# Binding a strand edge and a helix on an acetyltransferase

An exposed strand edge offers backbone hydrogen bonds, but only to a partner that lines up with it. When the helix next door mixes aromatic rings with charges of both signs, that partner also has to fit greasy and polar groups into a small space. This is the problem posed by a site on a RimJ/RimL family protein N-acetyltransferase from Flavobacterium.

Target sequence: MNLILETERLILREMKLSDADALFEMDRNPNVHQYLWNKPITDTSEVNAYIDNVRKQYLDNRIGRFVVVLKETNELIGWAGLKYITEMVNNKINFYDIGYRLNEKFWGKGYASEASFAWIEYGFSKMNIKVIEAVAHKDNVASNIILQKIGLKMTDQFMEDDIPWNWYELNNPNT

Starting minibinder, 65 residues: FSEMARRVFRRELPEVERKLESGEDRKYRVAISLTVDEDGNEWVRIEFRRKKTGQVWIVRILVPR

All structures and binding effects here are computed, not measured.

In the starting model, Ile58, Arg60 and Leu62 on the binder's third strand pair with the backbone of target Glu6, Ile4 and Asn2. Binder Trp57 and Val59 lie against the target helix at Tyr122, while binder Glu12 and Glu15 form salt bridges with target Lys126. Each step mutates the best design so far, and only predicted improvements are carried forward.

## The third strand and a nearby loop

In the computational screen, Arg60Val is predicted to weaken binding sharply. The arginine pairs with and rests against target Ile4, and forms a salt bridge with target Glu6. With valine, the model cannot place the binder reliably. Valine suits a strand, so the likelier problem is that it is too short and nonpolar to engage the glutamate.

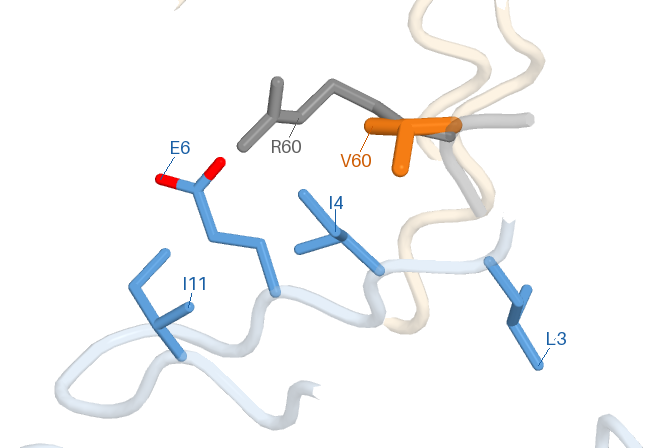
Arg60Val beside target Ile4 and Glu6, with the old side chain in gray, the new one in orange and target residues in blue. In every panel, a dashed line is a polar contact in that particular model; some don't hold up in repeat predictions, and the text doesn't count them.

Modeling suggests that with Asp25Trp and Gln55Arg, the binder gains a great deal of affinity. Neither original residue holds a steady contact. Now Trp25, in a loop, lies against target Ser125, and Arg55, on the third strand, meets target Phe117. Hydrogen bonds also appear from binder Lys19 and Tyr28 to target Asn128 and Glu121, respectively. The larger side chains seem to extend the interface along the helix, and both are kept.

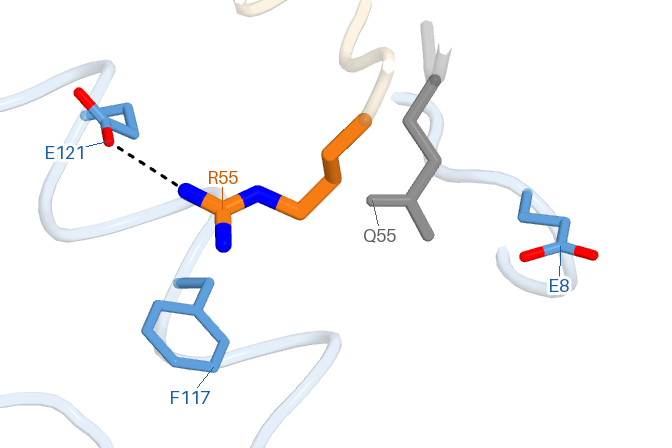
Gln55Arg with target Glu8, Phe117 and Glu121.

Relative to the best design so far, Ile61Lys is expected to bind far worse. This third-strand isoleucine only grazes target Asn2, yet the lysine variant has no dependable binding position. So slight a contact does not explain the loss; perhaps the charge disturbs the binder's own sheet.

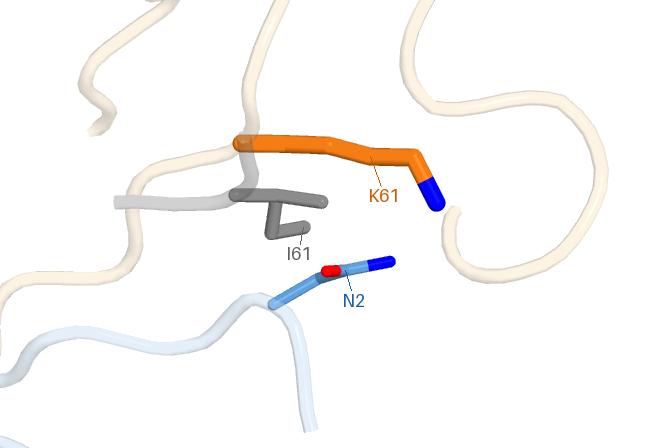
Ile61Lys near target Asn2, with the variant laid onto the earlier design's pose.

## Facing the target helix

The screen predicts that Trp57Met strengthens binding greatly, and it is carried forward. Tryptophan touches target Glu121, Tyr122 and Ser125, whereas methionine trades the serine for Ala118. A slim, flexible chain may fit this helix better than a rigid ring system. Binder Tyr28 adds contacts with target Glu121 and Ser125, and binder Phe48 reaches target Lys126, although the links from binder Lys19 to target Ser125 and binder Lys27 to target Glu121 are lost.

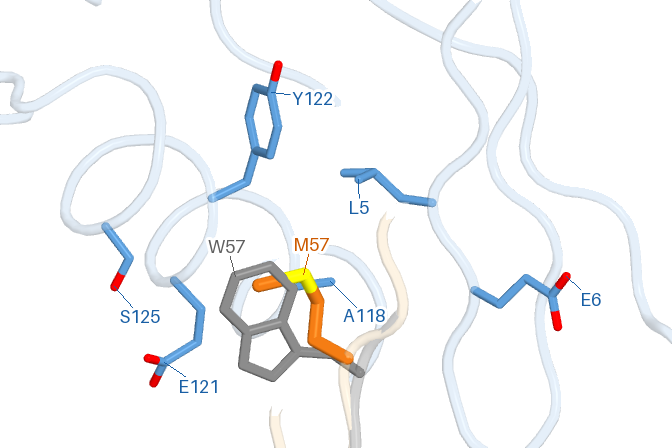
Trp57Met among target Ala118, Glu121, Tyr122 and Ser125.

With the reversal Arg55Gln, modeling suggests the binder loses affinity. Both side chains touch target Phe117, but arginine's flat, positive tip may be the better partner for an aromatic ring. This step isolates a contribution from Arg55, which stays.

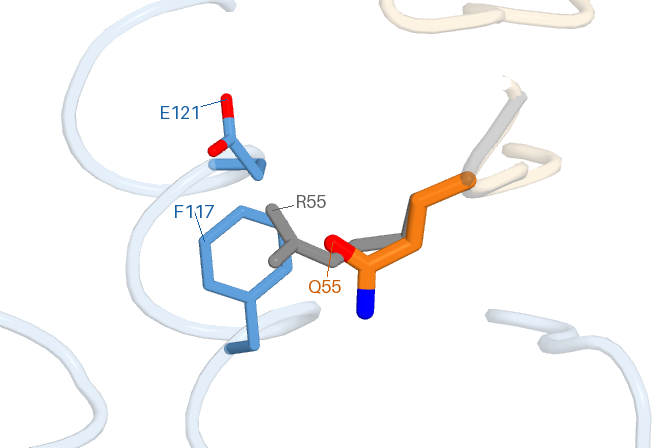
Arg55Gln beside target Phe117 and Glu121.

Compared with the best design so far, Lys27Glu is predicted to bind about the same. The loop lysine only brushes target Glu121, Pro173 and Asn174, and glutamate makes no lasting contact, so there may be little to lose here. The salt bridge from binder Glu15 to target Lys126 also drops out, at no evident cost.

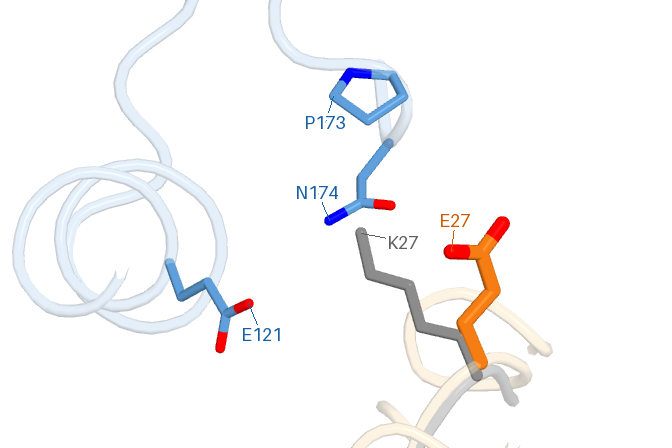
Lys27Glu near target Glu121, Pro173 and Asn174.

In the screen, Glu24Gln, Met57Glu and Ile58Leu together are predicted to weaken binding severely. The binder shifts to a different pose. Its residue 24 leaves target Asn174, residue 57 abandons the helix for target Trp165, and residue 58 gives up pairing with target Glu6 and merely skims target Asn140. Placing an acid beside target Glu121 is a plausible cause, though no mutation is tested separately.

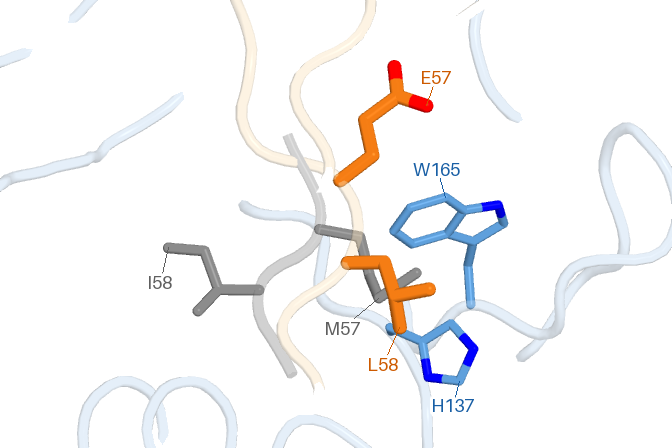
Met57Glu and Ile58Leu with target His137 and Trp165, the old binder laid onto the new pose.

Modeling indicates that with Glu15Arg, Lys19Glu and Arg60Tyr, the binder loses much of its affinity. On its first helix, Arg15 puts a like charge beside target Lys126 where there was a salt bridge, and residue 19 exchanges a hydrogen bond to target Asn128 for contact with Ser125. Binder Met57 also loses target Tyr122. Since binder Tyr60 preserves the strand pairing, suspicion falls on the charge reversals.

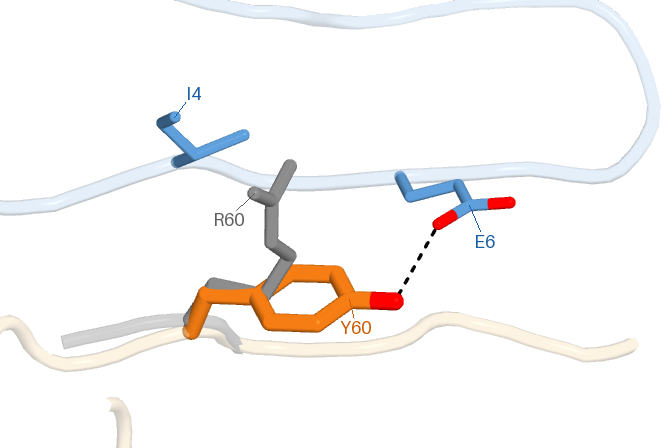
Arg60Tyr against target Ile4 and Glu6.

Against the best design so far, Trp25Tyr with Arg50Asp is expected to bind about equally well. Tyrosine still covers target Ser125 and adds a hydrogen bond to its backbone. On the second strand, residue 50 loses its salt bridge to target Glu121, but binder Lys27 forms one, which may compensate. Neither mutation is kept from this step.

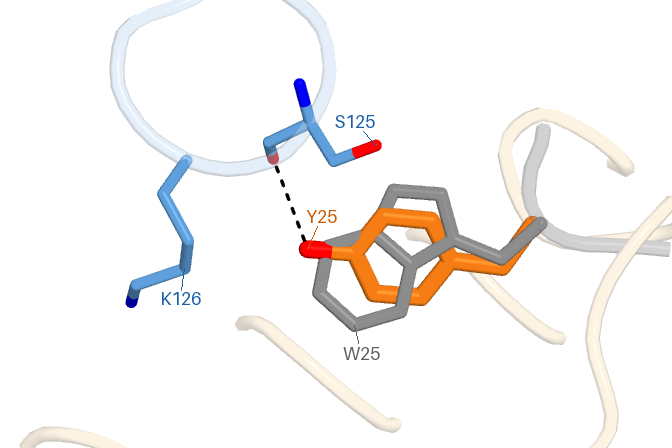
Trp25Tyr beside target Ser125 and Lys126.

The screen predicts that Arg55Ile weakens binding substantially. Isoleucine loses the contact with target Phe117, and binder Phe48 comes away from target Lys126. Taken with the glutamine result, this suggests that the position rewards reach and perhaps positive charge, and that greasiness is no substitute.

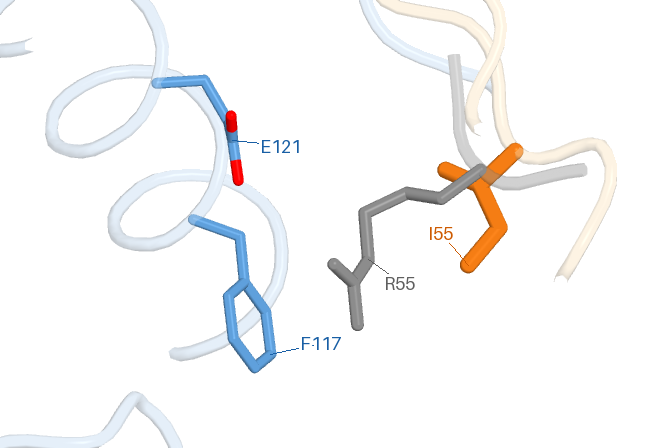
Arg55Ile with target Phe117 and Glu121.

## Along the paired strands

With Ile58Arg and Val59Glu, the modeled affinity falls steeply. Binder Arg58 keeps the backbone pairing and gains a salt bridge with target Glu6, but approaches the like charge of target Lys71. Binder Glu59 loses valine's contact with target Leu5 and bridges to target Lys126, which no longer pairs with binder Glu15. The new salt bridges may not repay that repulsion and the cost of putting a charge in a nonpolar spot.

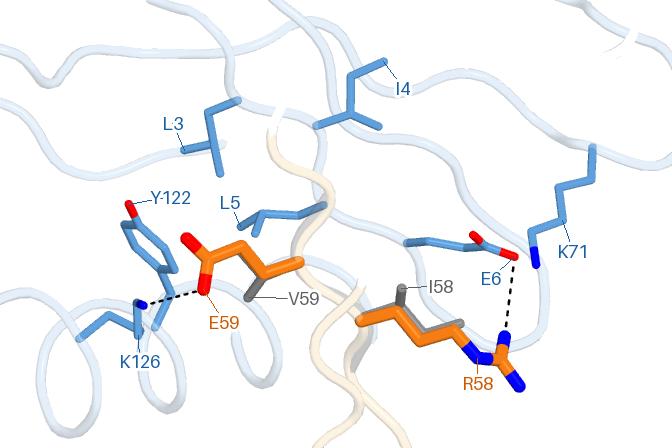
Val59Glu and Ile58Arg among target Leu5, Glu6, Lys71, Tyr122 and Lys126.

Relative to the best design so far, Lys27Val with Val56His is predicted to bind far worse. Binder residue 27 loses only glancing contacts, while residue 56 moves from target Thr7 to Glu8. Position 27 has already tolerated glutamate, which points toward the loss of the strand-favoring valine at 56, but the contacts do not account for so large a drop.

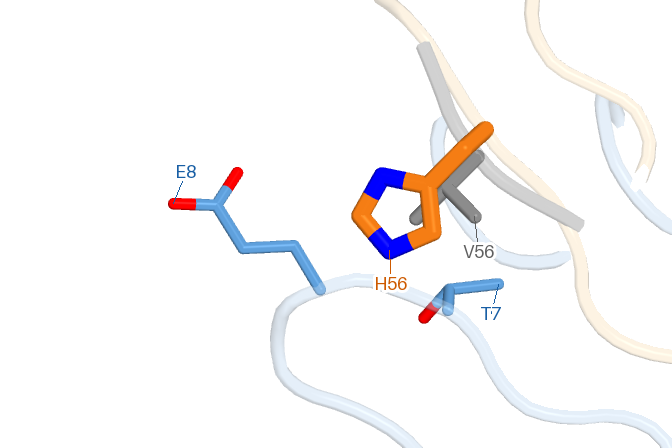
Val56His beside target Thr7 and Glu8.

In the screen, Leu62Phe is predicted to leave binding essentially unchanged. Both residues rest against target Asn2 and pair with its backbone, an interaction that probably depends little on the side chain. Leucine stays.

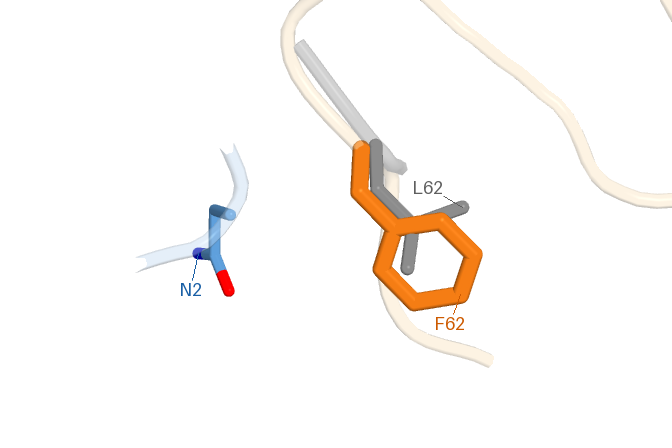
Leu62Phe next to target Asn2.

## The charged rim

Modeling suggests that with Pro14Ala, Glu21Arg and Arg50Asp, the binder gains affinity, and all three are kept. None of the new residues steadily touches the target. As before, binder Lys27 replaces Arg50 as the partner of target Glu121. Binder Trp25 also gains a hydrogen bond to the backbone of target Ser125 and contact with Lys126. Removing a proline could steady the first helix, where residue 21 also sits, but the credit cannot be divided.

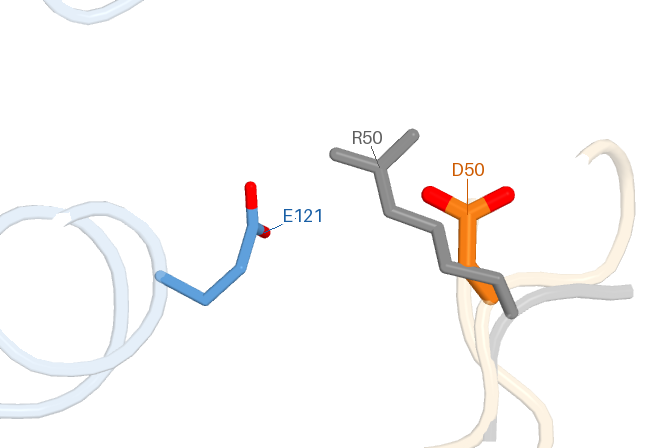
Arg50Asp near target Glu121.

Compared with this new best design, the combination of Glu15Met, Lys27Glu and Ile46Leu is expected to bind worse. Binder Met15 and second-strand Leu46 both lean on target Lys126, but the salt bridge from position 15 is gone. Residue 27 leaves target Glu121 for a hydrogen bond with target Asn174, and binder Tyr28 loses its hydrogen bonds. Lys27 may matter more now that binder position 50 is acidic and can repel target Glu121.

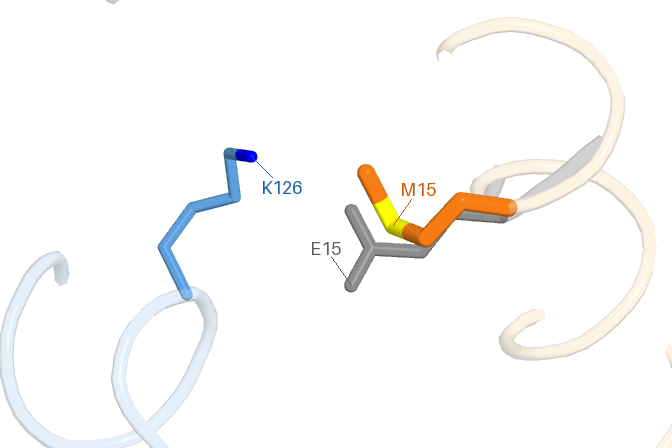
Glu15Met beside target Lys126.

The screen predicts that Glu12Leu with Tyr28Lys weakens binding. Leucine gives up a salt bridge to target Lys126. On the first strand, lysine gains one with target Glu121 but lacks tyrosine's contacts with target Ser125. The bridge from binder Lys27 disappears and binder Trp25 loses its recent gains, so the new charge pair seems only to replace an existing one.

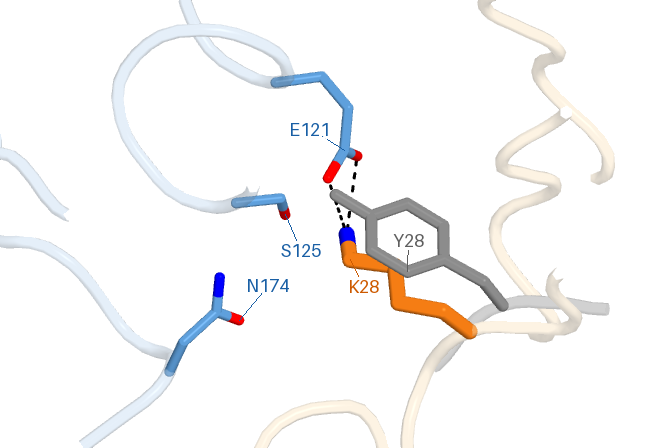
Tyr28Lys with target Glu121, Ser125 and Asn174.

## The target's tail and strand edge

With Glu24Arg, modeling suggests the binder retains its affinity. The loop glutamate lies against target Asn174 and hydrogen bonds to it through the backbone, while arginine hardly reaches it. Binder Lys19 also lets go of target Asn128. These peripheral contacts appear to contribute little.

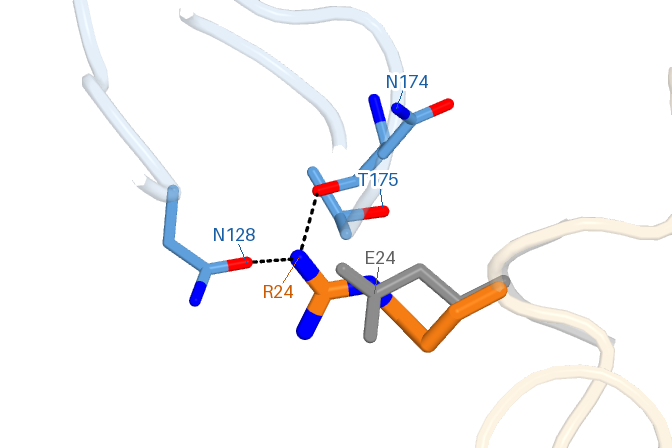
Glu24Arg near target Asn128, Asn174 and Thr175.

Relative to the best design so far, Glu24Val is predicted to bind about the same. Valine touches target Asn174 without the hydrogen bond, and the link to target Asn128 is again lost. Acidic, basic and nonpolar residues all seem acceptable here, and glutamate stays.

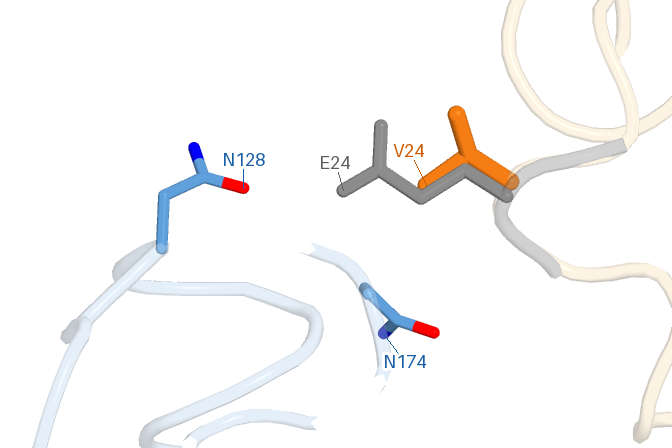
Glu24Val near target Asn128 and Asn174.

In the screen, Arg60Tyr alone is predicted to leave binding much as it is, so arginine stays. Tyrosine keeps the pairing with target Ile4, lies against Ile4 and Glu6, and replaces the salt bridge with a hydrogen bond. Unlike valine in the starting design, it offers length and a polar tip, which may be enough. This also supports blaming the earlier three-mutation loss on Glu15Arg, Lys19Glu or both.

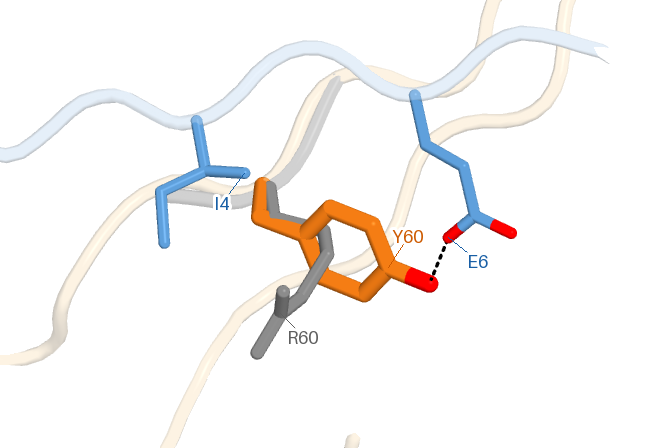
Arg60Tyr beside target Ile4 and Glu6.

## What this target wants

The best design overall carries Pro14Ala, Glu21Arg, Asp25Trp, Arg50Asp, Gln55Arg and Trp57Met. It is predicted to bind far better than the start, through a confidently modeled interface.

Final sequence: FSEMARRVFRRELAEVERKLRSGEWRKYRVAISLTVDEDGNEWVRIEFRDKKTGRVMIVRILVPR

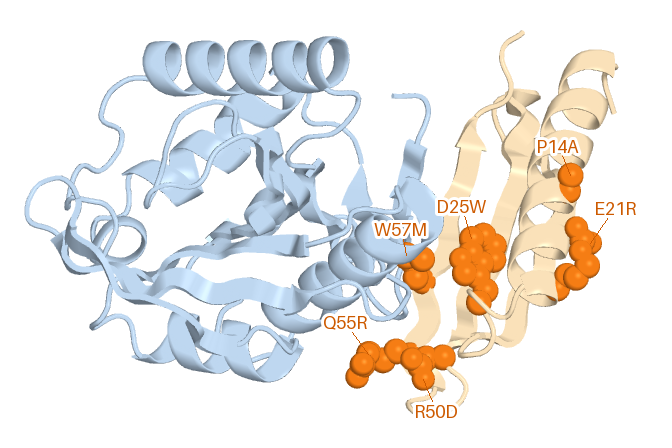
The whole final complex, with the target in pale blue, the binder in pale orange and side chains that differ from the start as orange spheres.

The predictions favor a binder strand that pairs with the target's edge through positions 58, 60 and 62, with a long, polar-tipped residue at 60 to meet target Glu6. On the same strand, they favor arginine at 55 against target Phe117, methionine at 57 against target Ala118 and Tyr122, and a small nonpolar residue at 59 beside target Leu5.

Around that core, the preferred designs set aromatic residues at 25 and 28 against target Ser125, acids at 12 and 15 near target Lys126, and a positive partner such as Lys27 beside target Glu121. Binder positions 24 and 62 tolerate the substitutions tried. The models argue against short, branched side chains at 55 or 60 and lysine at 61. With less certainty, because these came in combinations, they also disfavor acids at 57 or 59, histidine at 56 and a positive charge facing target Lys126.